# Reworking a Minibinder for the PAI 1 Protein, One Mutant at a Time

The target is protease synthase and sporulation negative regulatory protein PAI 1, from Bacillales.

Target sequence: MLLVVRKMEKDDVRNVREIAINSWENTYKSIIPEIIQRDFLDMAYNEVVLKNRLENSPFYIAELDGELIGFANFSNVKMDGAVELSAIYMKPGFESRGVGTMLLNRGIEELKPKRIYVSVETENTSGMNFYKARNFKFESEYDDNFNGHILKTTRLFLEQ

Starting binder sequence: MSDRERERRYFLRELARLLRRIEEGPSEELFDELIRLIIQAYNWTIREDSRRLFREVEEVMSELDSELREYVRRLFKYIFFERR

Here is the predicted structure of the unmutated complex.
């Protein structure tokens, strides 16, 4: 079995959208109402928006034997040397295989940021555990207004 | 004026011009430009500037048709604040 991380391409758009939909349902079923999830996914993961995201920001794909099983999207390196880890999602059933770490490390290697930030839903225990295991440190906790739904959100960072 | 202030002012001016064009005649090309403009702003805006920028975007949108205003608000928030 061959696990490869590469830059996203235009032909990956539909598969990335499919992973995002399935991963959100699996991760947020008890945290974010379904109608709110759909509104976000239709807005942030439609073909036009995804094409603009891949063309204007670092966007990486993980493949296992040619099948897309995960992705990560970063901001560019900002004026203060920081990046945002904008999204990182695995196809359900492929978590805990080191794929998330490979995607994270690919972004770090290419972007060489001073610091990486991520905002994660506080109730997303698996996401929280993933970042803490990789030495992300706590910065703050705040209420995020997600299209009328209030999400308790934890902001973490990793120094480089 | 700092580089950050210059980028912010440029973004707000271009956003206002683009939104006015969309109100006069929406098209796929104009919405593509809007999406690109917001994603580019996200990529250079540092965290400490994001809240102020959002307030200024709300001001730019204050006279828009309510449907377009809500679309832009959601797009901006989903790009900027999902990752905060």

Every structure and every verdict on binding below comes from computation; none has been measured at the bench.

1. The first mutant carries a single swap, R84N, at the last residue of the binder, in the loop after helix 4. It is predicted to strengthen binding, and it becomes the working design. In the starting design R84 makes only slight contact with the target's S119. N84 does much more: its side chain hydrogen-bonds to the target backbone at L85, S86 and I88, while its own backbone bonds to Y28 and N124 and pairs with the backbone of S119 and E121. It also rests against A87 and V118. The likely reason is that a short, polar amide can satisfy exposed backbone groups here.

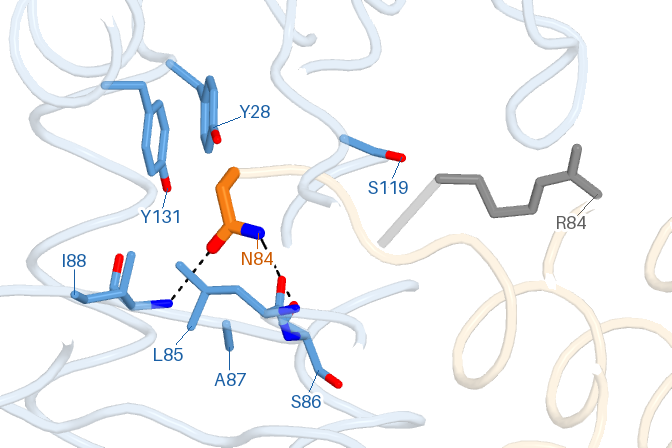
Close-up of R84N, with the old binder laid onto the new pose: old side chain gray, new one orange, and target residues, including L85, S86 and I88, blue. Each close-up shows one of several predicted models, with close polar atoms joined by dashes; the text follows the consensus of the predictions, so the two can differ.

2. The next mutant combines I39V + I46M + N84L. By the score it is inferior to the working design, which stays as it was. On helix 2, V39 keeps the contacts of I39 with the target's N52 and R53. In the loop that follows, M46 still touches D80 and adds M79. L84 keeps its backbone bonds to Y28 and N124 but loses the side-chain bonds to L85, S86 and I88, along with the pairing to S119 and E121. Leucine's side chain cannot hydrogen-bond, which makes N84L the likeliest culprit, though the three swaps are not separated.

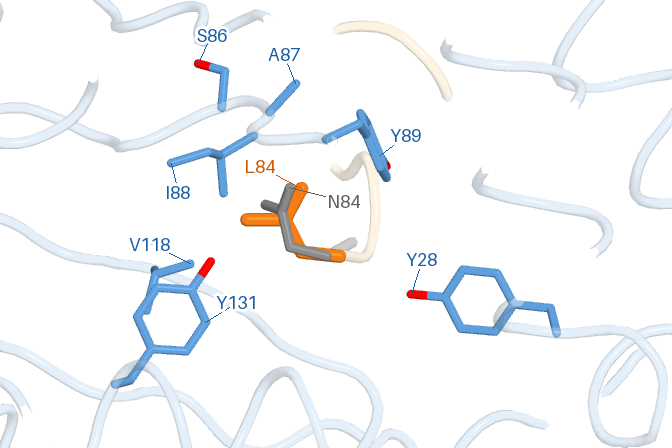
Close-up of N84L, with the target's S86, A87, Y89 and V118 among the residues drawn.

3. This mutant tests E82Q, in the loop near the end of the binder. The swap is predicted to be neutral, and the working design is kept. E82 forms a salt bridge with the target's R53, hydrogen-bonds to Y45 and lies against F40 and Y45. Q82 gives up the salt bridge and Y45, but it hydrogen-bonds to R53, stays against F40 and reaches S86. Perhaps the uncharged amide does enough of the acid's work to hold the balance.

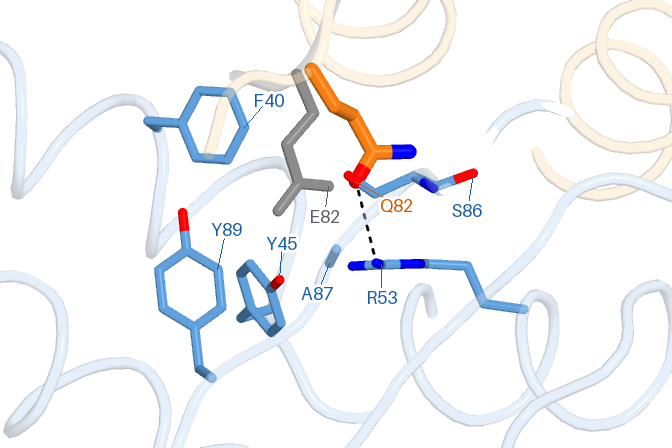
Close-up of E82Q, with the target's F40, Y45, R53 and S86 among the residues drawn.

4. Here the swap is K77H, on helix 4. No real change in affinity is expected, so the working design does not move. The side chain of K77 hydrogen-bonds to the target's backbone at N145. H77 leaves that bond, makes another to D144 and lies against F146. One polar contact seems to stand in for another, with some aromatic contact added.

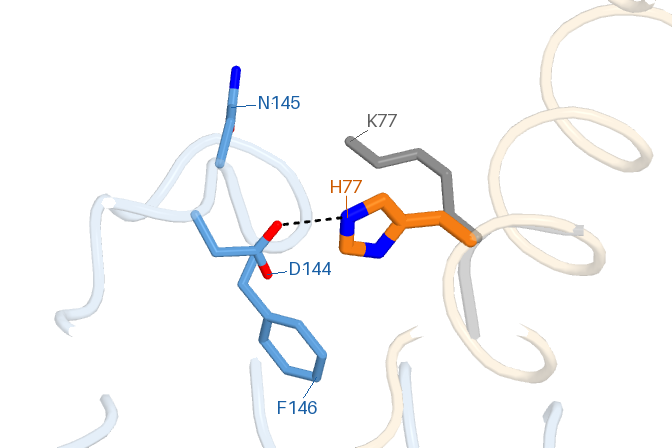
Close-up of K77H, with the target's D144, N145 and F146.

5. This mutant joins D3E + T45I + R83P. Together the swaps come out level with the working design, which is retained. On helix 1, E3 touches M79 just as D3 does, and I45 keeps the backbone bond to K78. The larger change is in the final loop. R83 bridges to the target's E121 and D144, bonds to T153 and lies against L151; P83 drops the charged and polar side-chain contacts but meets W24, F146 and L151, keeping its backbone bond to Y89. Nonpolar contact may be repaying the lost charge pairing. Elsewhere, R47 gains a salt bridge with E84, while D32 loses its bond to N52.

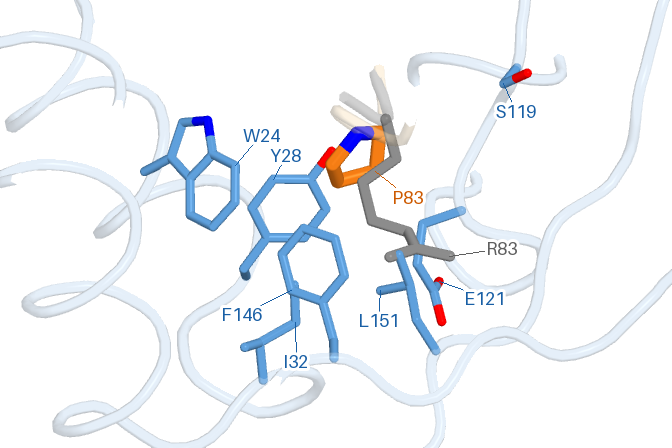
Close-up of R83P, with the target's W24, E121, F146 and L151 among the residues drawn.

6. The swaps in this mutant are Y42F + K77R + I79K. It is predicted to weaken binding, and the working design stands. On helix 2, F42 still rests against the target's S75 and E84 and keeps its backbone bond to K78, but it lacks the hydroxyl that bonds to S86. On helix 4, R77 loses the bond to N145's backbone, and K79 puts a positive charge near R53. A lost hydrogen bond and added repulsion both plausibly contribute, and the mutant cannot say which matters more.

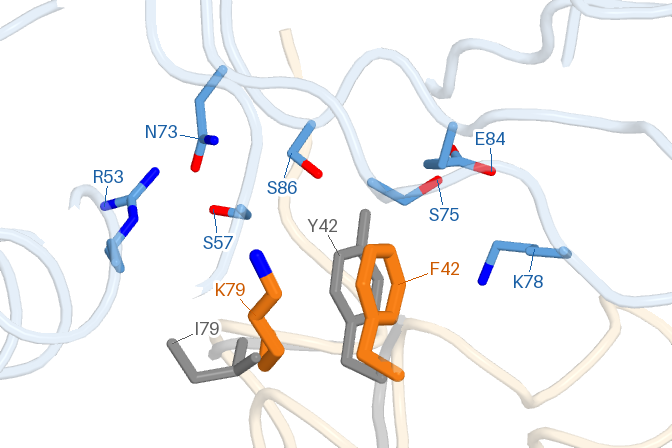
Close-up of Y42F and I79K, with the target's R53, S75, K78 and S86 among the residues drawn.

7. This mutant brings T45V + I46T + R47P, a run from the loop after helix 2 into helix 3. The combination is expected to reduce affinity, so it is not carried forward. V45 keeps the backbone bond to K78. T46 has no steady contact, whereas I46 lies against the target's D80. P47 still touches R155 and even removes the positive charge that R47 holds near it. Threonine's smaller side chain may explain the contact lost at 46, but the contacts do not settle which swap does the harm. At a distance, R83 loses its salt bridge with E121.

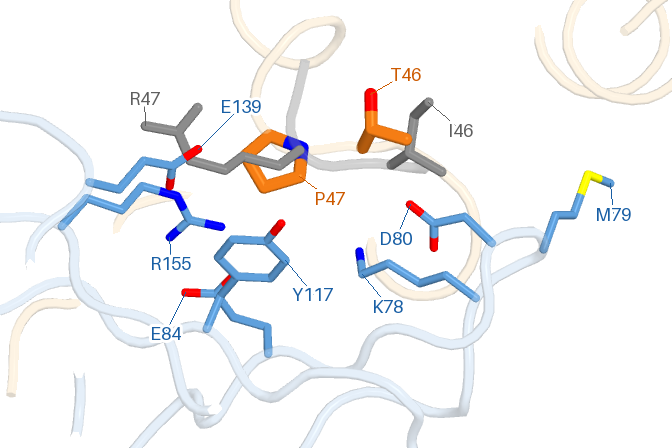
Close-up of I46T and R47P, with the target's M79, D80, E84 and R155 among the residues drawn.

8. The swaps here are D32E + N43Q + R47Y, the first two on helix 2 and the third on helix 3. The mutant is superior by the score and becomes the working design. E32 keeps the hydrogen bond to the target's N52 and adds contact with V48. Q43 still bonds to N76's backbone but gives up N56's. At 47, arginine sits near the like-charged R155; Y47 lies against R155 without that charge and hydrogen-bonds to Y142. Relief of repulsion is a reasonable explanation, though the gain belongs to the trio, not to Y47 alone.

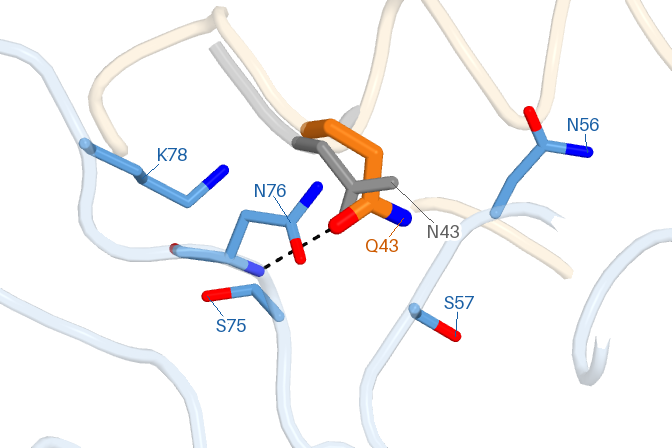
Close-up of N43Q, with the target's N56, S75, N76 and K78 among the residues drawn.

9. This mutant makes the swap T45I by itself. It is predicted to be neutral, leaving the working design in place. Both T45 and I45 bond to the target's K78 through their backbone. Since that bond does not use the side chain, it is unsurprising that changing the side chain matters little. Small shifts occur elsewhere: K77 gains a salt bridge with D144, and D3 loses M79.

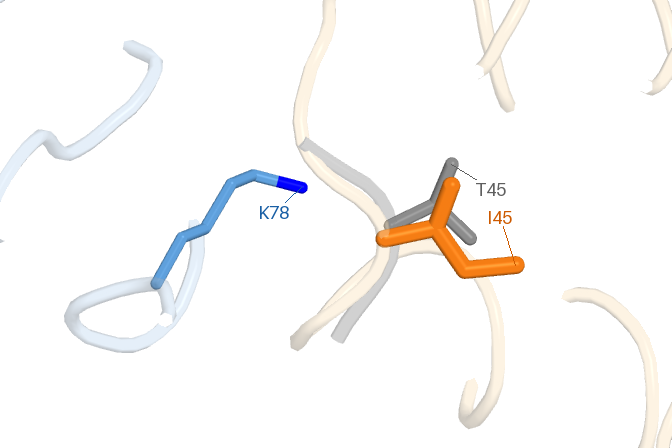
Close-up of T45I, with the target's K78.

10. Three swaps come together in this mutant: R74K + Y78F + N84R. They are predicted to be deleterious as a set, and the working design is unchanged. On helix 4, K74 keeps M43 but loses the salt bridge that R74 makes with the target's D39. F78 loses the hydrogen bonds to D39 and N147, though it gains nonpolar contact with A44 and V49. R84 forms salt bridges with E121 and D144 and meets W24, F40 and F146, yet gives up the bonds N84 makes to L85, S86 and I88. The new contacts apparently do not repay the lost polar ones; their separate shares are unknown.

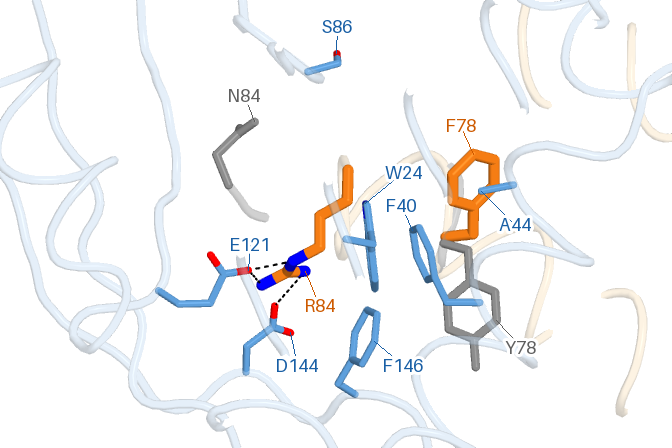
Close-up of Y78F and N84R, with the old binder laid onto the new pose and the target's W24, F40, E121 and D144 among the residues drawn.

11. This mutant carries I35V + R51H + R83P. Its predicted binding matches that of the working design, which remains. On helix 2, V35 keeps the target's V49 and adds N52. On helix 3, H51 lies against Y142, which R51 only grazes. P83 again trades salt bridges with E121 and D144 for contact with W24 and F146. As before, nonpolar contact may offset the missing charge.

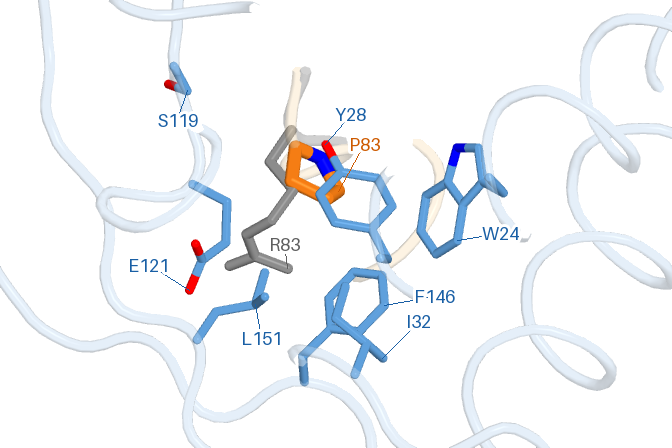
Close-up of R83P, with the target's W24, E121, F146 and L151 among the residues drawn.

12. Now R83P is made alone. The swap is predicted to be neutral, and the working design holds. P83 loses the salt bridges to the target's E121 and D144 and the bond to T153; it gains W24 and F146 and keeps L151 and the backbone bond to Y89. With no other swap present, the result supports the idea that the two kinds of contact roughly balance at this position.

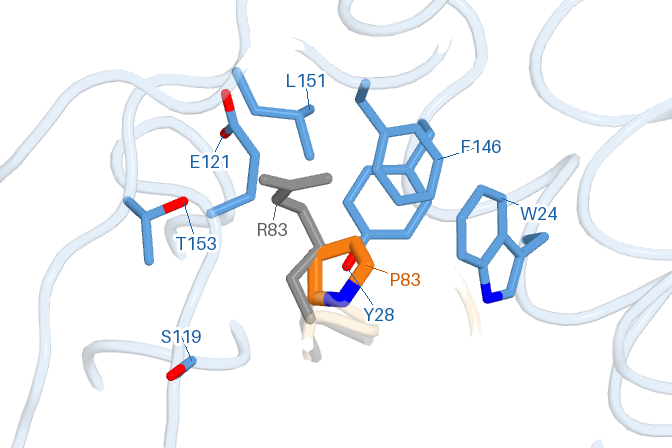
Close-up of R83P on its own, with the target's W24, E121, F146 and T153 among the residues drawn.

13. The swaps in this mutant are D3Y + Y47K + R74D. Binding is predicted to weaken, and the working design is kept. Y3 still touches the target's M79. K47 stays against R155 but restores a positive charge beside it and loses the bond to Y142. D74 has only faint contact with M43 and N147, and the salt bridge to D39 is gone. Y78 also loses its bonds to D39 and N147. Unfavorable charge at 47 and 74 is the probable cause, with the shares unresolved.

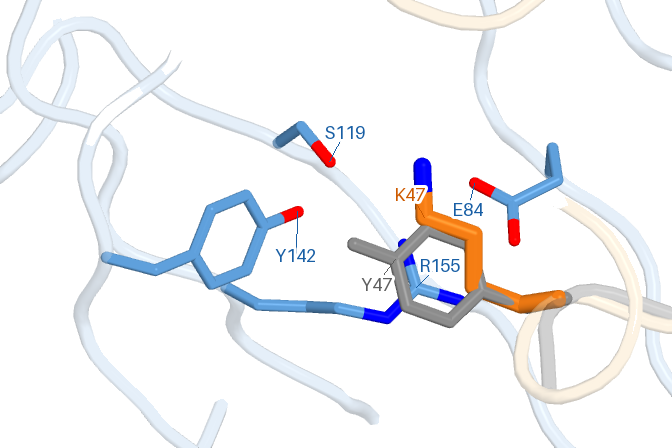
Close-up of Y47K, with the target's E84, Y142 and R155 among the residues drawn.

14. This mutant has one swap, D3E, on helix 1. It is predicted to leave affinity about where it was, and the working design continues. D3 and E3 make the same contact, with the target's M79. The two acids carry the same charge and differ little in size, which fits the result.

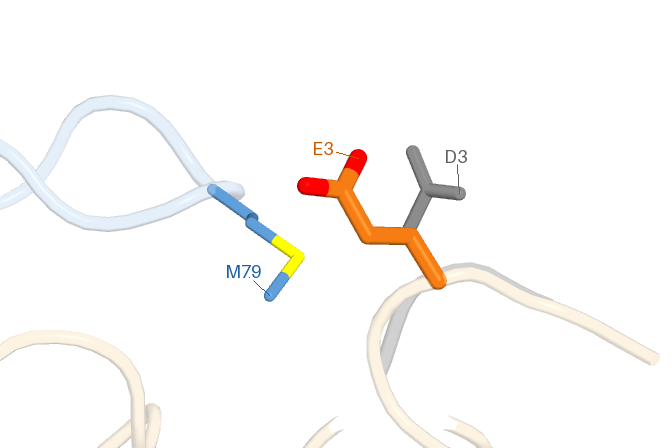
Close-up of D3E, with the target's M79.

15. The swap here is Q40K, on helix 2. By the score it is on a par with the working design, which stays. Q40 hydrogen-bonds to the target's N56; K40 only lies against it, and neighboring I39 loses its own contact with N56. The contacts alone would suggest a small loss, and they do not explain why none is predicted.

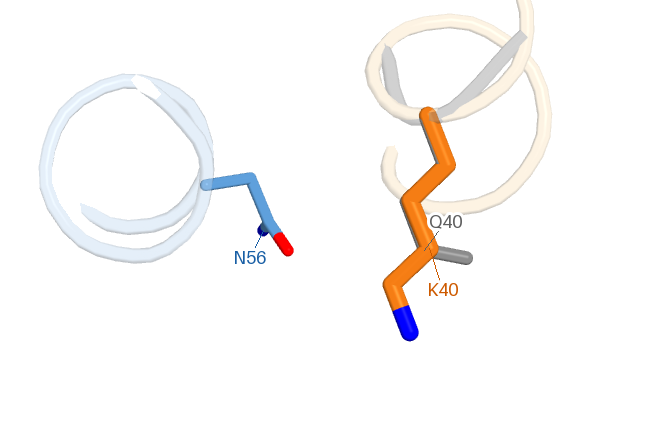
Close-up of Q40K, with the target's N56.

16. This mutant combines R51V + E82M + R83K. The set is predicted to be neutral, and the working design is not replaced. V51 has no lasting contact, but R51 makes little. M82 gives up the salt bridge with the target's R53 and the bonds to Y45 and Y89, while still touching F40 and R53 and adding S86. K83 keeps its positive charge and the salt bridge with D144 but loses the one with E121. Retained contacts may cushion the losses, though offsetting effects cannot be ruled out.

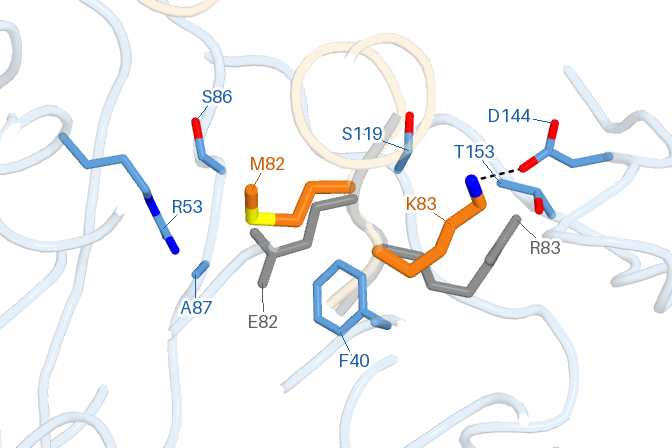
Close-up of E82M and R83K, with the target's F40, R53, D144 and T153 among the residues drawn.

The best design overall is the mutant with D32E + N43Q + R47Y, built on R84N. It is predicted to bind better than the starting design.

Final binder sequence: MSDRERERRYFLRELARLLRRIEEGPSEELFEELIRLIIQAYQWTIYEDSRRLFREVEEVMSELDSELREYVRRLFKYIFFERN

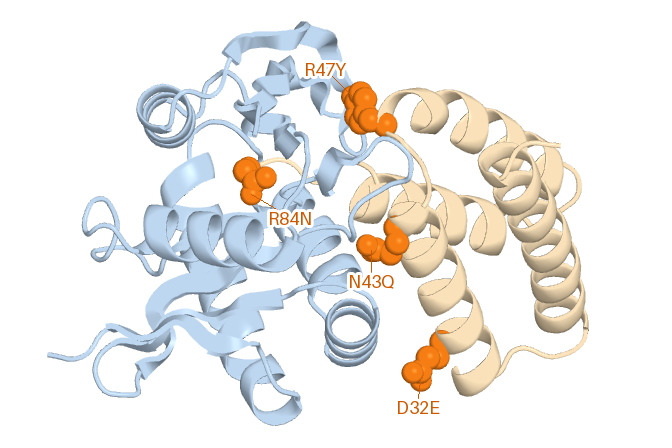
The whole final complex, with the target pale blue, the binder pale orange, and the side chains that differ from the start shown as orange spheres.

What does this target want from a binder? The predictions most clearly favor a small, polar side chain at 84, where asparagine meets the target backbone at L85, S86 and I88. That gain is isolated; leucine and arginine there appear only in weaker combinations. At 47, beside the target's R155, they favor an uncharged aromatic that can also bond to Y142, and they warn against positive charge, though tyrosine and lysine were each tried only alongside other swaps.

On helix 4, arginine at 74 pairs with D39, and tyrosine at 78 bonds to D39 and N147. On helix 2, the hydroxyl of Y42 reaches S86. Keeping all three is the cautious choice, since changes to them occur only in losing groups. The same doubt covers I46, which lies against D80, and the advice to keep positive charge at 79 away from R53.

Other positions are more forgiving. Taken singly, D3E, Q40K, T45I, K77H, E82Q and R83P are all predicted to be neutral, so these sites offer room to vary the sequence. The broad lesson is to match the target's charges, satisfy its exposed backbone, and not assume that added contacts will repay lost hydrogen bonds.